Side-chain replacements in a minibinder against a Burkholderiales DUF1840 protein

The binder covers a mixed surface on this DUF1840 domain-containing protein from Burkholderiales: strands with exposed leucine and valine side chains, and beside them an arginine-rich stretch of loop and helix.

Target sequence: MLYRFKSKACGDVVMLEPTGRRVLEILGKDPDGPGIILPEQMPTAIEALQAAVAAEEAEAERQRQEAQARGEAPPVPCEERVPLRTRVAPFIDMLRHSLREQTEVVWGV

Starting binder, 74 residues: SRWVRESLRVIREYYRTRDPQSLISFLLEAREDAEEKGMRRAERIYRREFRRYLPPMRRYARRHGLKLRRPWEQ

This is the structural model for those sequences.
Amino acid sequence: MLYRFKSKACGDVVMLEPTGRRVLEILGKDPDGPGIILPEQMPTAIEALQAAVAAEEAEAERQRQEAQARGEAPPVPCEERVPLRTRVAPFIDMLRHSLREQTEVVWGV
Amino acid sequence: SRWVRESLRVIREYYRTRDPQSLISFLLEAREDAEEKGMRRAERIYRREFRRYLPPMRRYARRHGLKLRRPWEQ
Repeated sequence: MLYRFKSKACGDVVMLEPTGRRVLEILGKDPDGPGIILPEQMPTAIEALQAAVAAEEAEAERQRQEAQARGEAPPVPCEERVPLRTRVAPFIDMLRHSLREQTEVVWGV
Repeated sequence: SRWVRESLRVIREYYRTRDPQSLISFLLEAREDAEEKGMRRAERIYRREFRRYLPPMRRYARRHGLKLRRPWEQ
């Protein structure tokens, strides 16, 4: 299943189900139905996505420091989850464009 | 599978509209998802699509001063 997010301010953003579900959960939106983000909600949405990215990166750094302190090898470089920062970047750009143009973002329609 | 065909259409859509960040992000995620699910044929398809579209999109991005996020270029 693919999630397709639409805004009059820019081109569509399409996500795979795991990413789209995670994004909607971060935003407190229902991942299983249609929805909308209004312009007044977009600053909070951007902050929530950025906070989730920062939390993932802080946890990864903590795990690196613990491994190093114990003399363990760092995680294999090609363990290779696409980071959340990369996965949400196009969507954050969509929210910024949509906020500037004062138009909503919708999905599931 | 049906969602693989839909994914290929999305990839071509991003390429046609000159959206290199979205194209590369989507391809990396699709390959990762196929690997995690053990879908080896889909994984091979996405690796091929990545090799096909990444070079021209990187050239387009460079020509137009577009900055691509490096962590997803692995």

The binder's first helix lies along the strands, its second reaches from there to the arginine-rich stretch, and a loop near its C-terminus also meets the target. All structures here are predicted, and each outcome is a calculated assessment of the interface, not a measurement. Every variant is built on, and compared with, the current lead, meaning the best design so far.

E35R reverses a charge in the second helix, where the glutamate sits near target E80. The score does not separate this variant from the start. The arginine only grazes E80, so the repulsion it removes probably matters little.

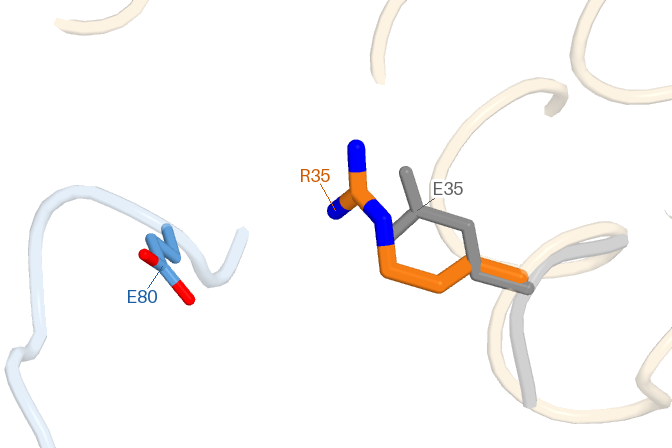
E35R beside target E80, with the old side chain gray, the new one orange and target residues blue. Throughout, dashed lines are the polar contacts of just the one model drawn; the text goes by what most predictions agree on, which may be fewer bonds.

W72H replaces a loop tryptophan that has no consistent contact with the target. The prediction comes out about level. Histidine brushes target P83 and binder L28 settles against target V82, apparently to little effect, and the start remains the current lead.

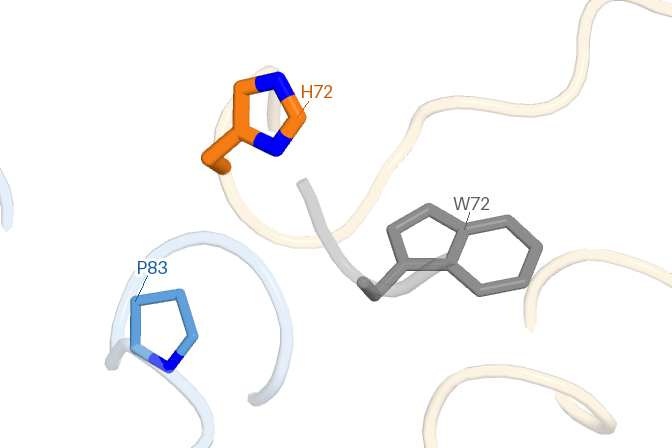
W72H near target P83, with the old binder superimposed on the new pose.

E29Q removes the charge from a second-helix residue resting on target L16 and T19. The calculation has no real preference, and the replacement is not kept. Glutamine hydrogen bonds to T19 and lies against target R87, which gains a salt bridge to binder E32. A negative charge at position 29 seems dispensable.

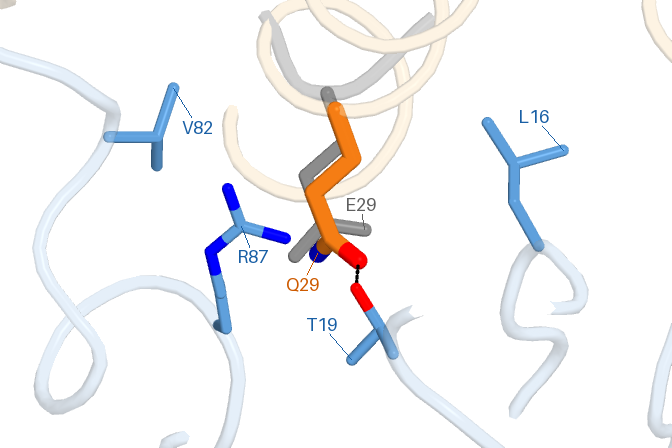
E29Q among target L16, T19, V82 and R87.

Y14R and E29K put a positive charge on each helix. Binder Y14 hydrogen bonds to the backbone of target V14, while E29 rests on target L16 and T19. The pair is disfavored by the calculation. The binder cannot be placed reliably, so there are no new contacts to interpret, and this variant alone cannot assign the blame.

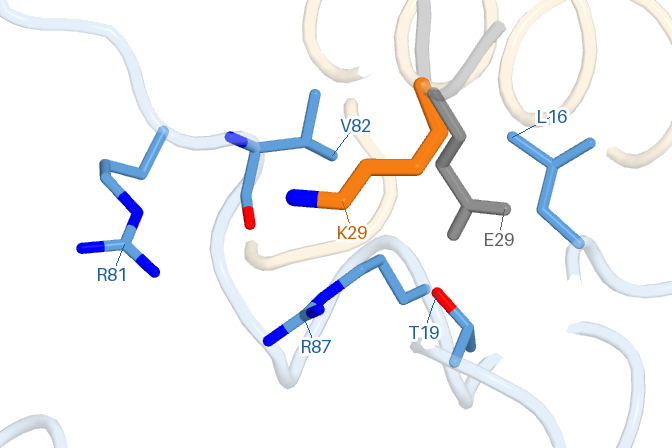
E29K with target L16, T19, R81, V82 and R87, the variant overlaid on the earlier pose.

S22L, S25F and F26V reshape the second helix. Both serines skim target P90, S25 also skims target T86, and F26 sits on target L2, V14 and L16. This variant comes out behind in the prediction, with an uncertain binding position. Valine may underfill the hydrophobic patch, or the larger residues at 22 and 25 may crowd the target helix.

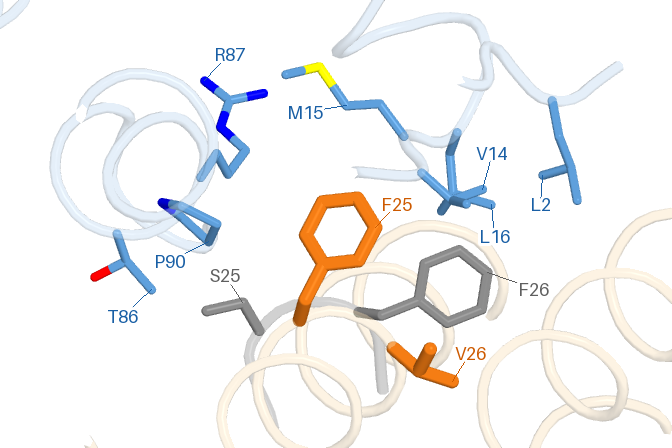
S25F and F26V overlaid on the earlier pose, with target L2, V14, M15, L16, T86, R87 and P90.

E29K by itself reverses the charge lying against target L16 and T19. It is expected to hurt, and no dependable pose emerges. Since glutamine is tolerated, the likely trouble is bringing a positive charge near target R87. The lysine could therefore account for the result with Y14R too.

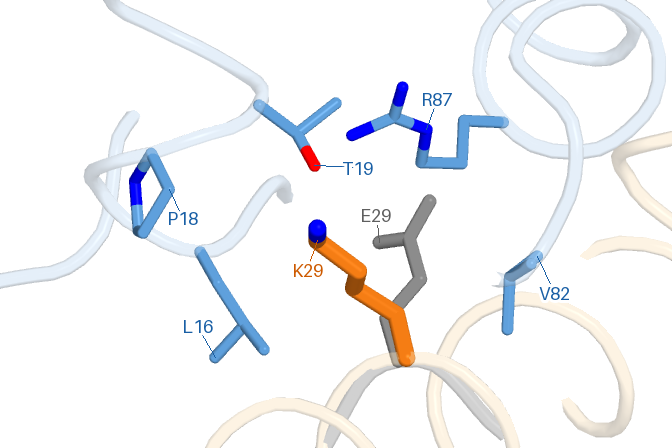
E29K overlaid on the earlier pose, with target L16, P18, T19, V82 and R87.

T17R and R69Y change a first-helix threonine with no regular partner and a loop arginine that touches target A89, close to the like charge of target R85. The variant is superior by the score and becomes the current lead. R17 reaches target G11 and D12, hydrogen bonding to the D12 backbone, and Y69 lies against R85. Either the added reach or the relieved repulsion could be responsible.

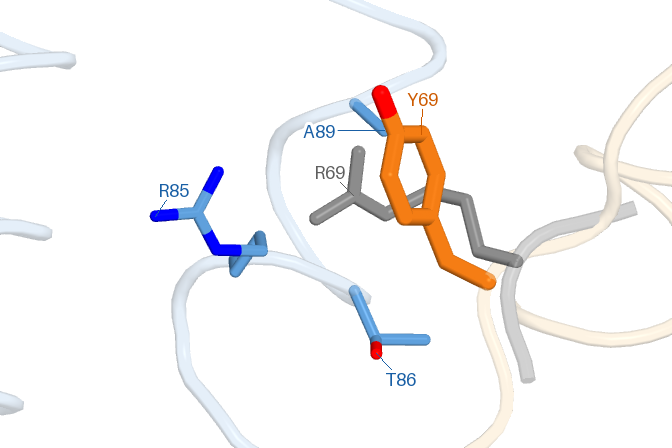
R69Y beside target R85, T86 and A89.

E13W replaces a first-helix glutamate that forms a salt bridge with target R4 while sitting near target D12. The calculation strongly disfavors it and finds no trustworthy placement. The salt bridge probably outweighs any repulsion from D12, though tryptophan's bulk may also interfere.

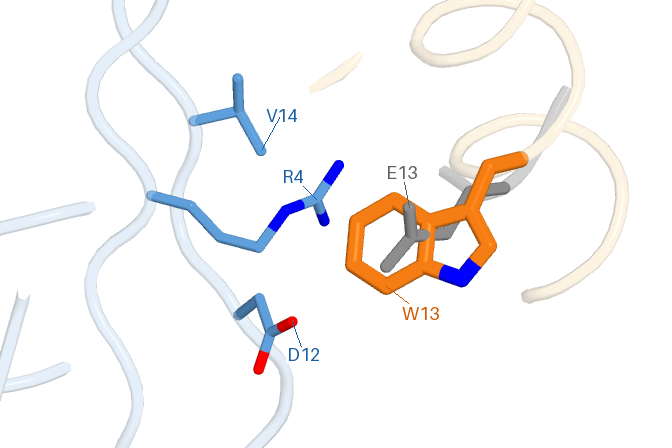
E13W with target R4, D12 and V14.

R31I alters a second-helix position that makes no lasting contact with the target. It comes out far ahead in the prediction and is carried forward. Isoleucine makes no such contact either, but binder S25, L28 and D33 now meet target P90, V82 and L16, respectively. The helix may seat better as a whole, although the residue's own contacts do not explain the gain.

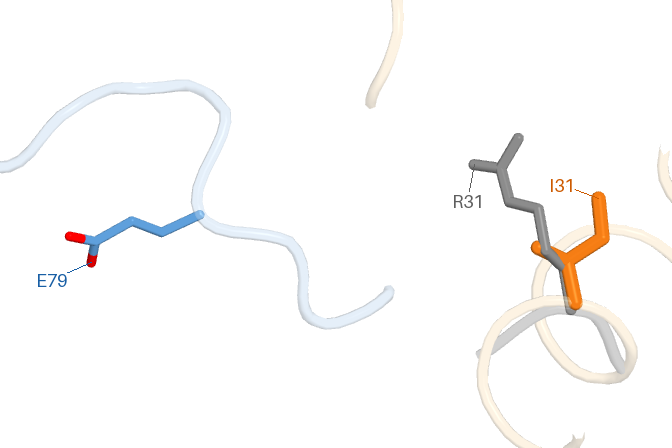
R31I shown with target E79.

V10F, F26R and E29K come together. Binder V10 touches target V14, F26 covers target L2, V14 and L16, and E29 now hydrogen bonds to target T19 and leans on target R87. The combination is far inferior by the score, and its pose is unresolved. Lysine at 29 is already suspect, and a charge on the hydrophobic patch or extra bulk at 10 could add to the cost.

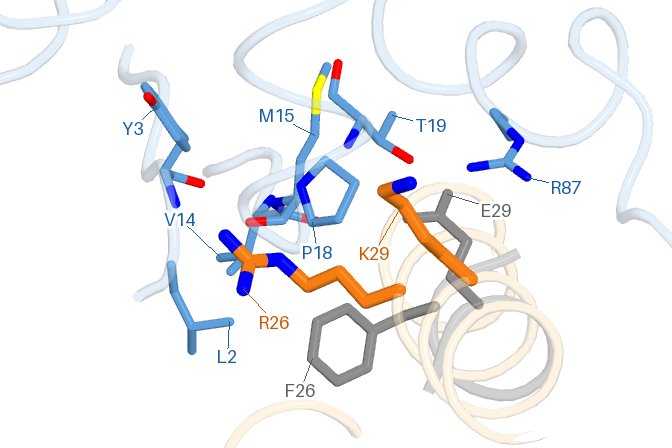
F26R and E29K overlaid on the earlier pose, with target L2, Y3, V14, M15, P18, T19 and R87.

E29Q is tried on the current lead, where the glutamate engages target T19 and R87. It is expected to make little difference and is not adopted. Glutamine keeps the T19 hydrogen bond and adds contact with target V82, while binder D33 leaves target L16. Amide and acid again look interchangeable.

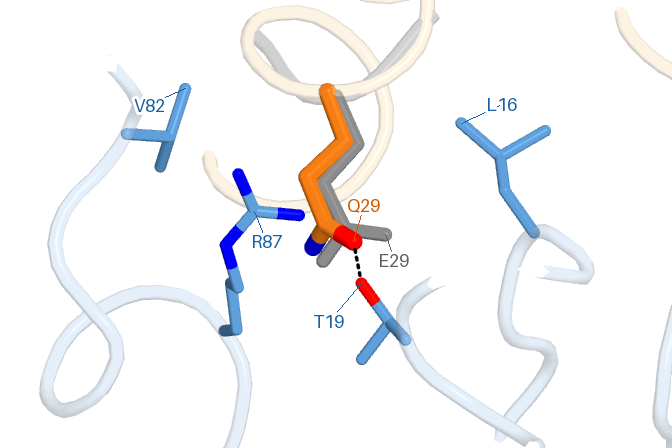
E29Q with target L16, T19, V82 and R87.

W3L shrinks a first-helix residue that now rests on target M1 and L2. The calculation favors it, making this the current lead. Leucine keeps only the L2 contact. A compact hydrophobic side chain may fit this edge more easily, but the contacts offer no clear explanation.

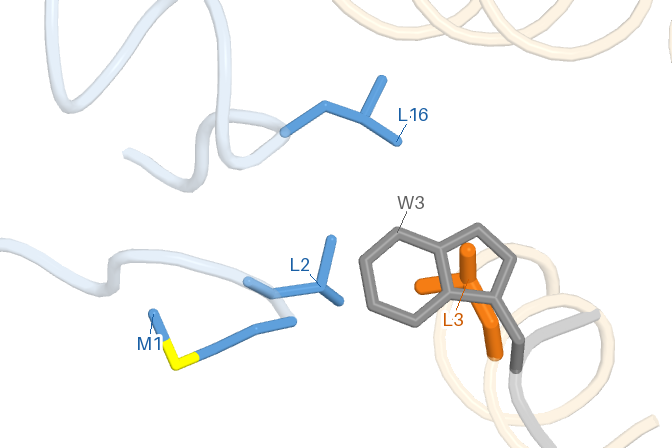
W3L near target M1, L2 and L16.

R17V shortens the side chain that touches target G11 and hydrogen bonds to the target D12 backbone. The variant falls behind in the prediction. Valine has no stable target contact, and although binder Y14 picks up a bond to the D12 backbone and binder E32 a salt bridge to target R81, these apparently do not compensate. Arginine's reach seems useful here.

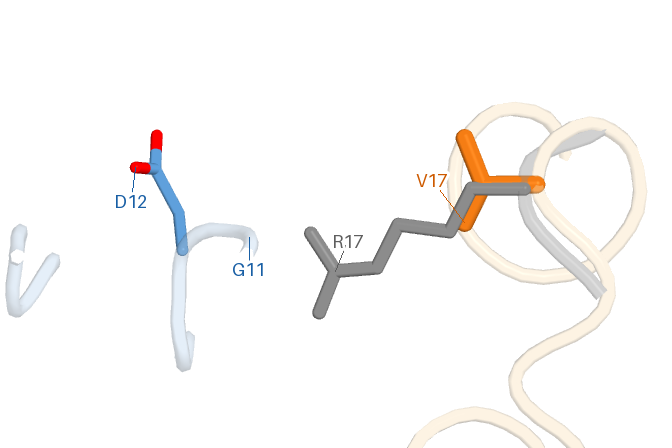
R17V beside target G11 and D12.

E29Q, Y69G and R70A combine helix and loop replacements. Binder E29 contacts target T19 and R87, Y69 lies on target R85, T86 and A89, and R70 just reaches T86. The set is expected to help, and all three enter the current lead. Q29 preserves the glutamate's contacts, the G69 backbone hydrogen bonds to T86, and A70 stays marginal. Binder Q21 also gains a hydrogen bond to target D93, and binder E32 a salt bridge to target R81. The earlier ties for E29Q suggest that the trimmed loop contributes, but no replacement is isolated in this background.

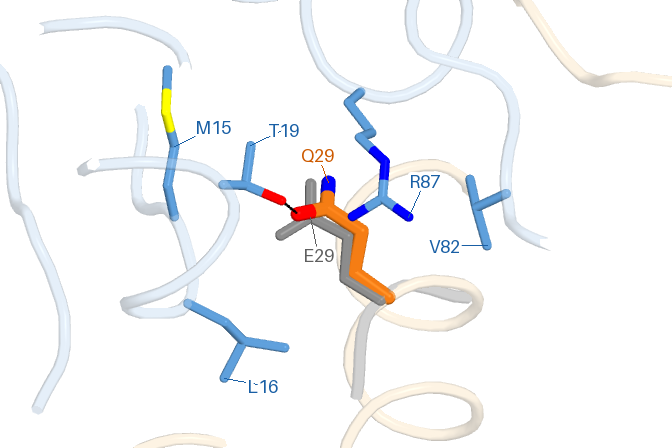
E29Q surrounded by target M15, L16, T19, V82 and R87.

E32R and E36D alter two second-helix acids. Both form salt bridges with target R81, and E32 also pairs with target R87 and hydrogen bonds to the target V82 backbone. The prediction puts this variant far behind. R32 sits against the like charge of R81, and the shorter D36 has no steady partner. Lost charge pairing is the likely cause, with each replacement's share unknown.

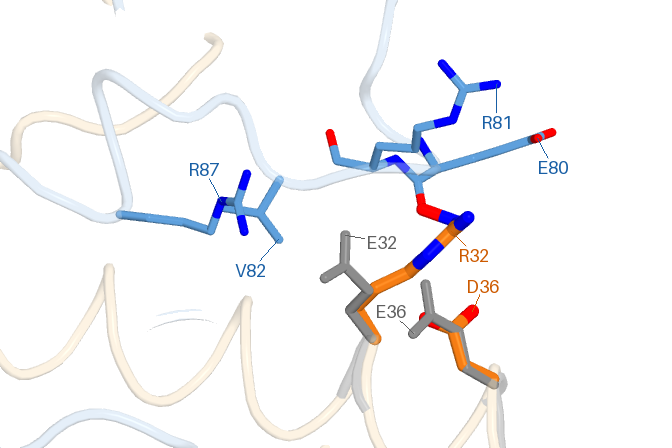
E32R and E36D with target E80, R81, V82 and R87.

S25V replaces a serine that nestles against target T86 and P90 and hydrogen bonds to the T86 backbone. It is inferior by the score. Valine touches both residues and target R87 but cannot make that bond, and binder Q21 and S22 lose contacts with target A89, D93 and P90. The branched side chain may hold this end of the helix away.

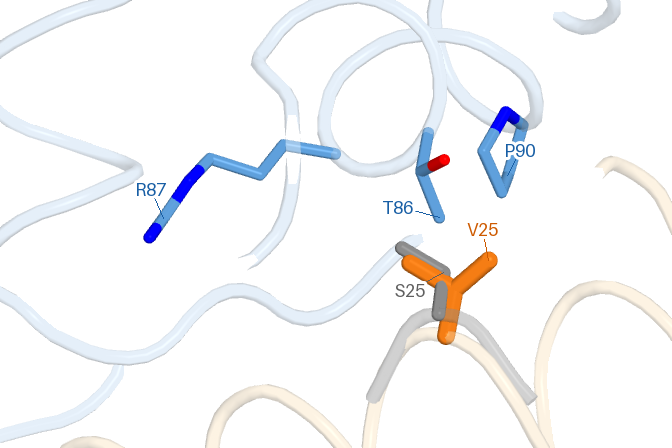
S25V against target T86, R87 and P90.

E6R reverses the charge of a first-helix residue that now only brushes target L2. The score is essentially unchanged, so the current lead stands. Arginine is just as peripheral, suggesting a tolerant position, even though binder E32 loses its salt bridge to target R81.

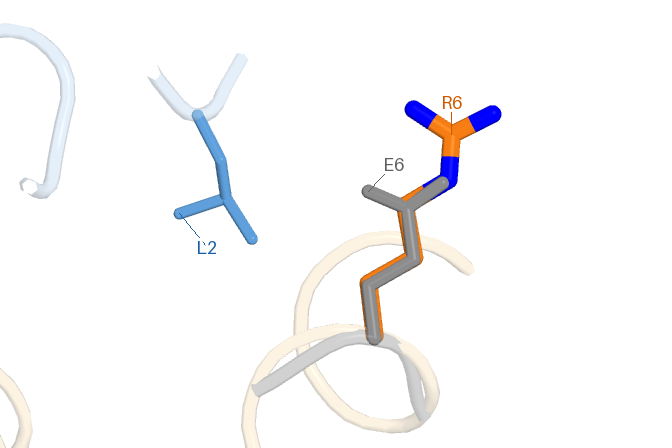
E6R near target L2.

Q29L, E32V and G69Q change three hydrogen-bonding residues, whose target partners are T19, the V82 backbone and T86, respectively. Binder E32 also pairs with target R81 and R87. The combination is heavily disfavored by the calculation. L29 still packs but forms no hydrogen bond, V32 hardly reaches the target, and Q69 lies on target R85 without the T86 bond. Binder Q21 also loses its bond to target D93, and binder P71 leaves T86. Packing alone probably cannot replace these polar interactions, though no single replacement can be blamed.

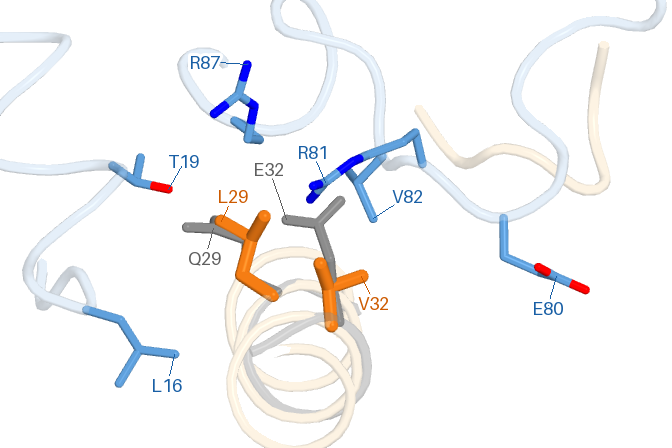
Q29L and E32V with target L16, T19, E80, R81, V82 and R87.

The best design overall carries W3L, T17R, E29Q, R31I, R69G and R70A relative to the start. It comes out far ahead of the start in the prediction, with a confidently modelled interface.

Its sequence: SRLVRESLRVIREYYRRRDPQSLISFLLQAIEDAEEKGMRRAERIYRREFRRYLPPMRRYARRHGLKLGAPWEQ

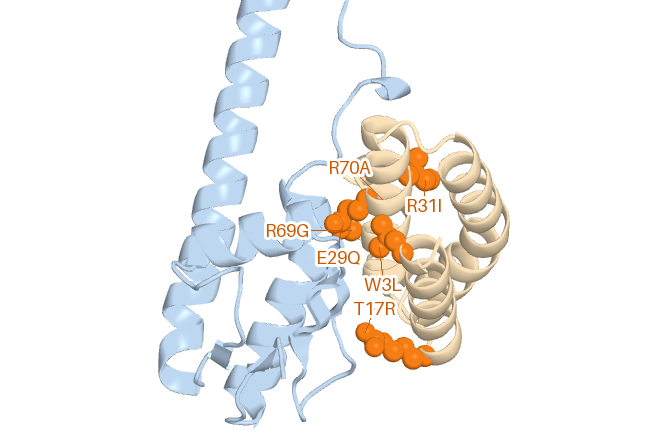
The whole final complex, target pale blue and binder pale orange, with side chains that differ from the start as orange spheres.

Against this target, the predictions favor hydrophobic cover for target L2, V14 and L16, supplied by binder L3, V10 and F26. Around that patch they favor an acid at binder 13 for target R4 and a long hydrogen-bond donor at 17 for the target D12 backbone, with binder Y14 retained against the target V14 backbone.

Along the binder's second helix, they favor a small hydroxyl at 25, glutamate or glutamine at 29 for target T19, and glutamates at 32 and 36 facing the target's arginines. Isoleucine is strongly preferred to arginine at 31 despite making no steady contact. Small loop residues at 69 and 70 are favored as part of a combined change, while binder positions 6, 35 and 72 are indifferent to the replacements tried.

The predictions argue against lysine at binder 29, tryptophan at 13, and valine at 17 or 25. Variants that give up F26 or E32 also fare poorly, although that evidence comes only from combined replacements.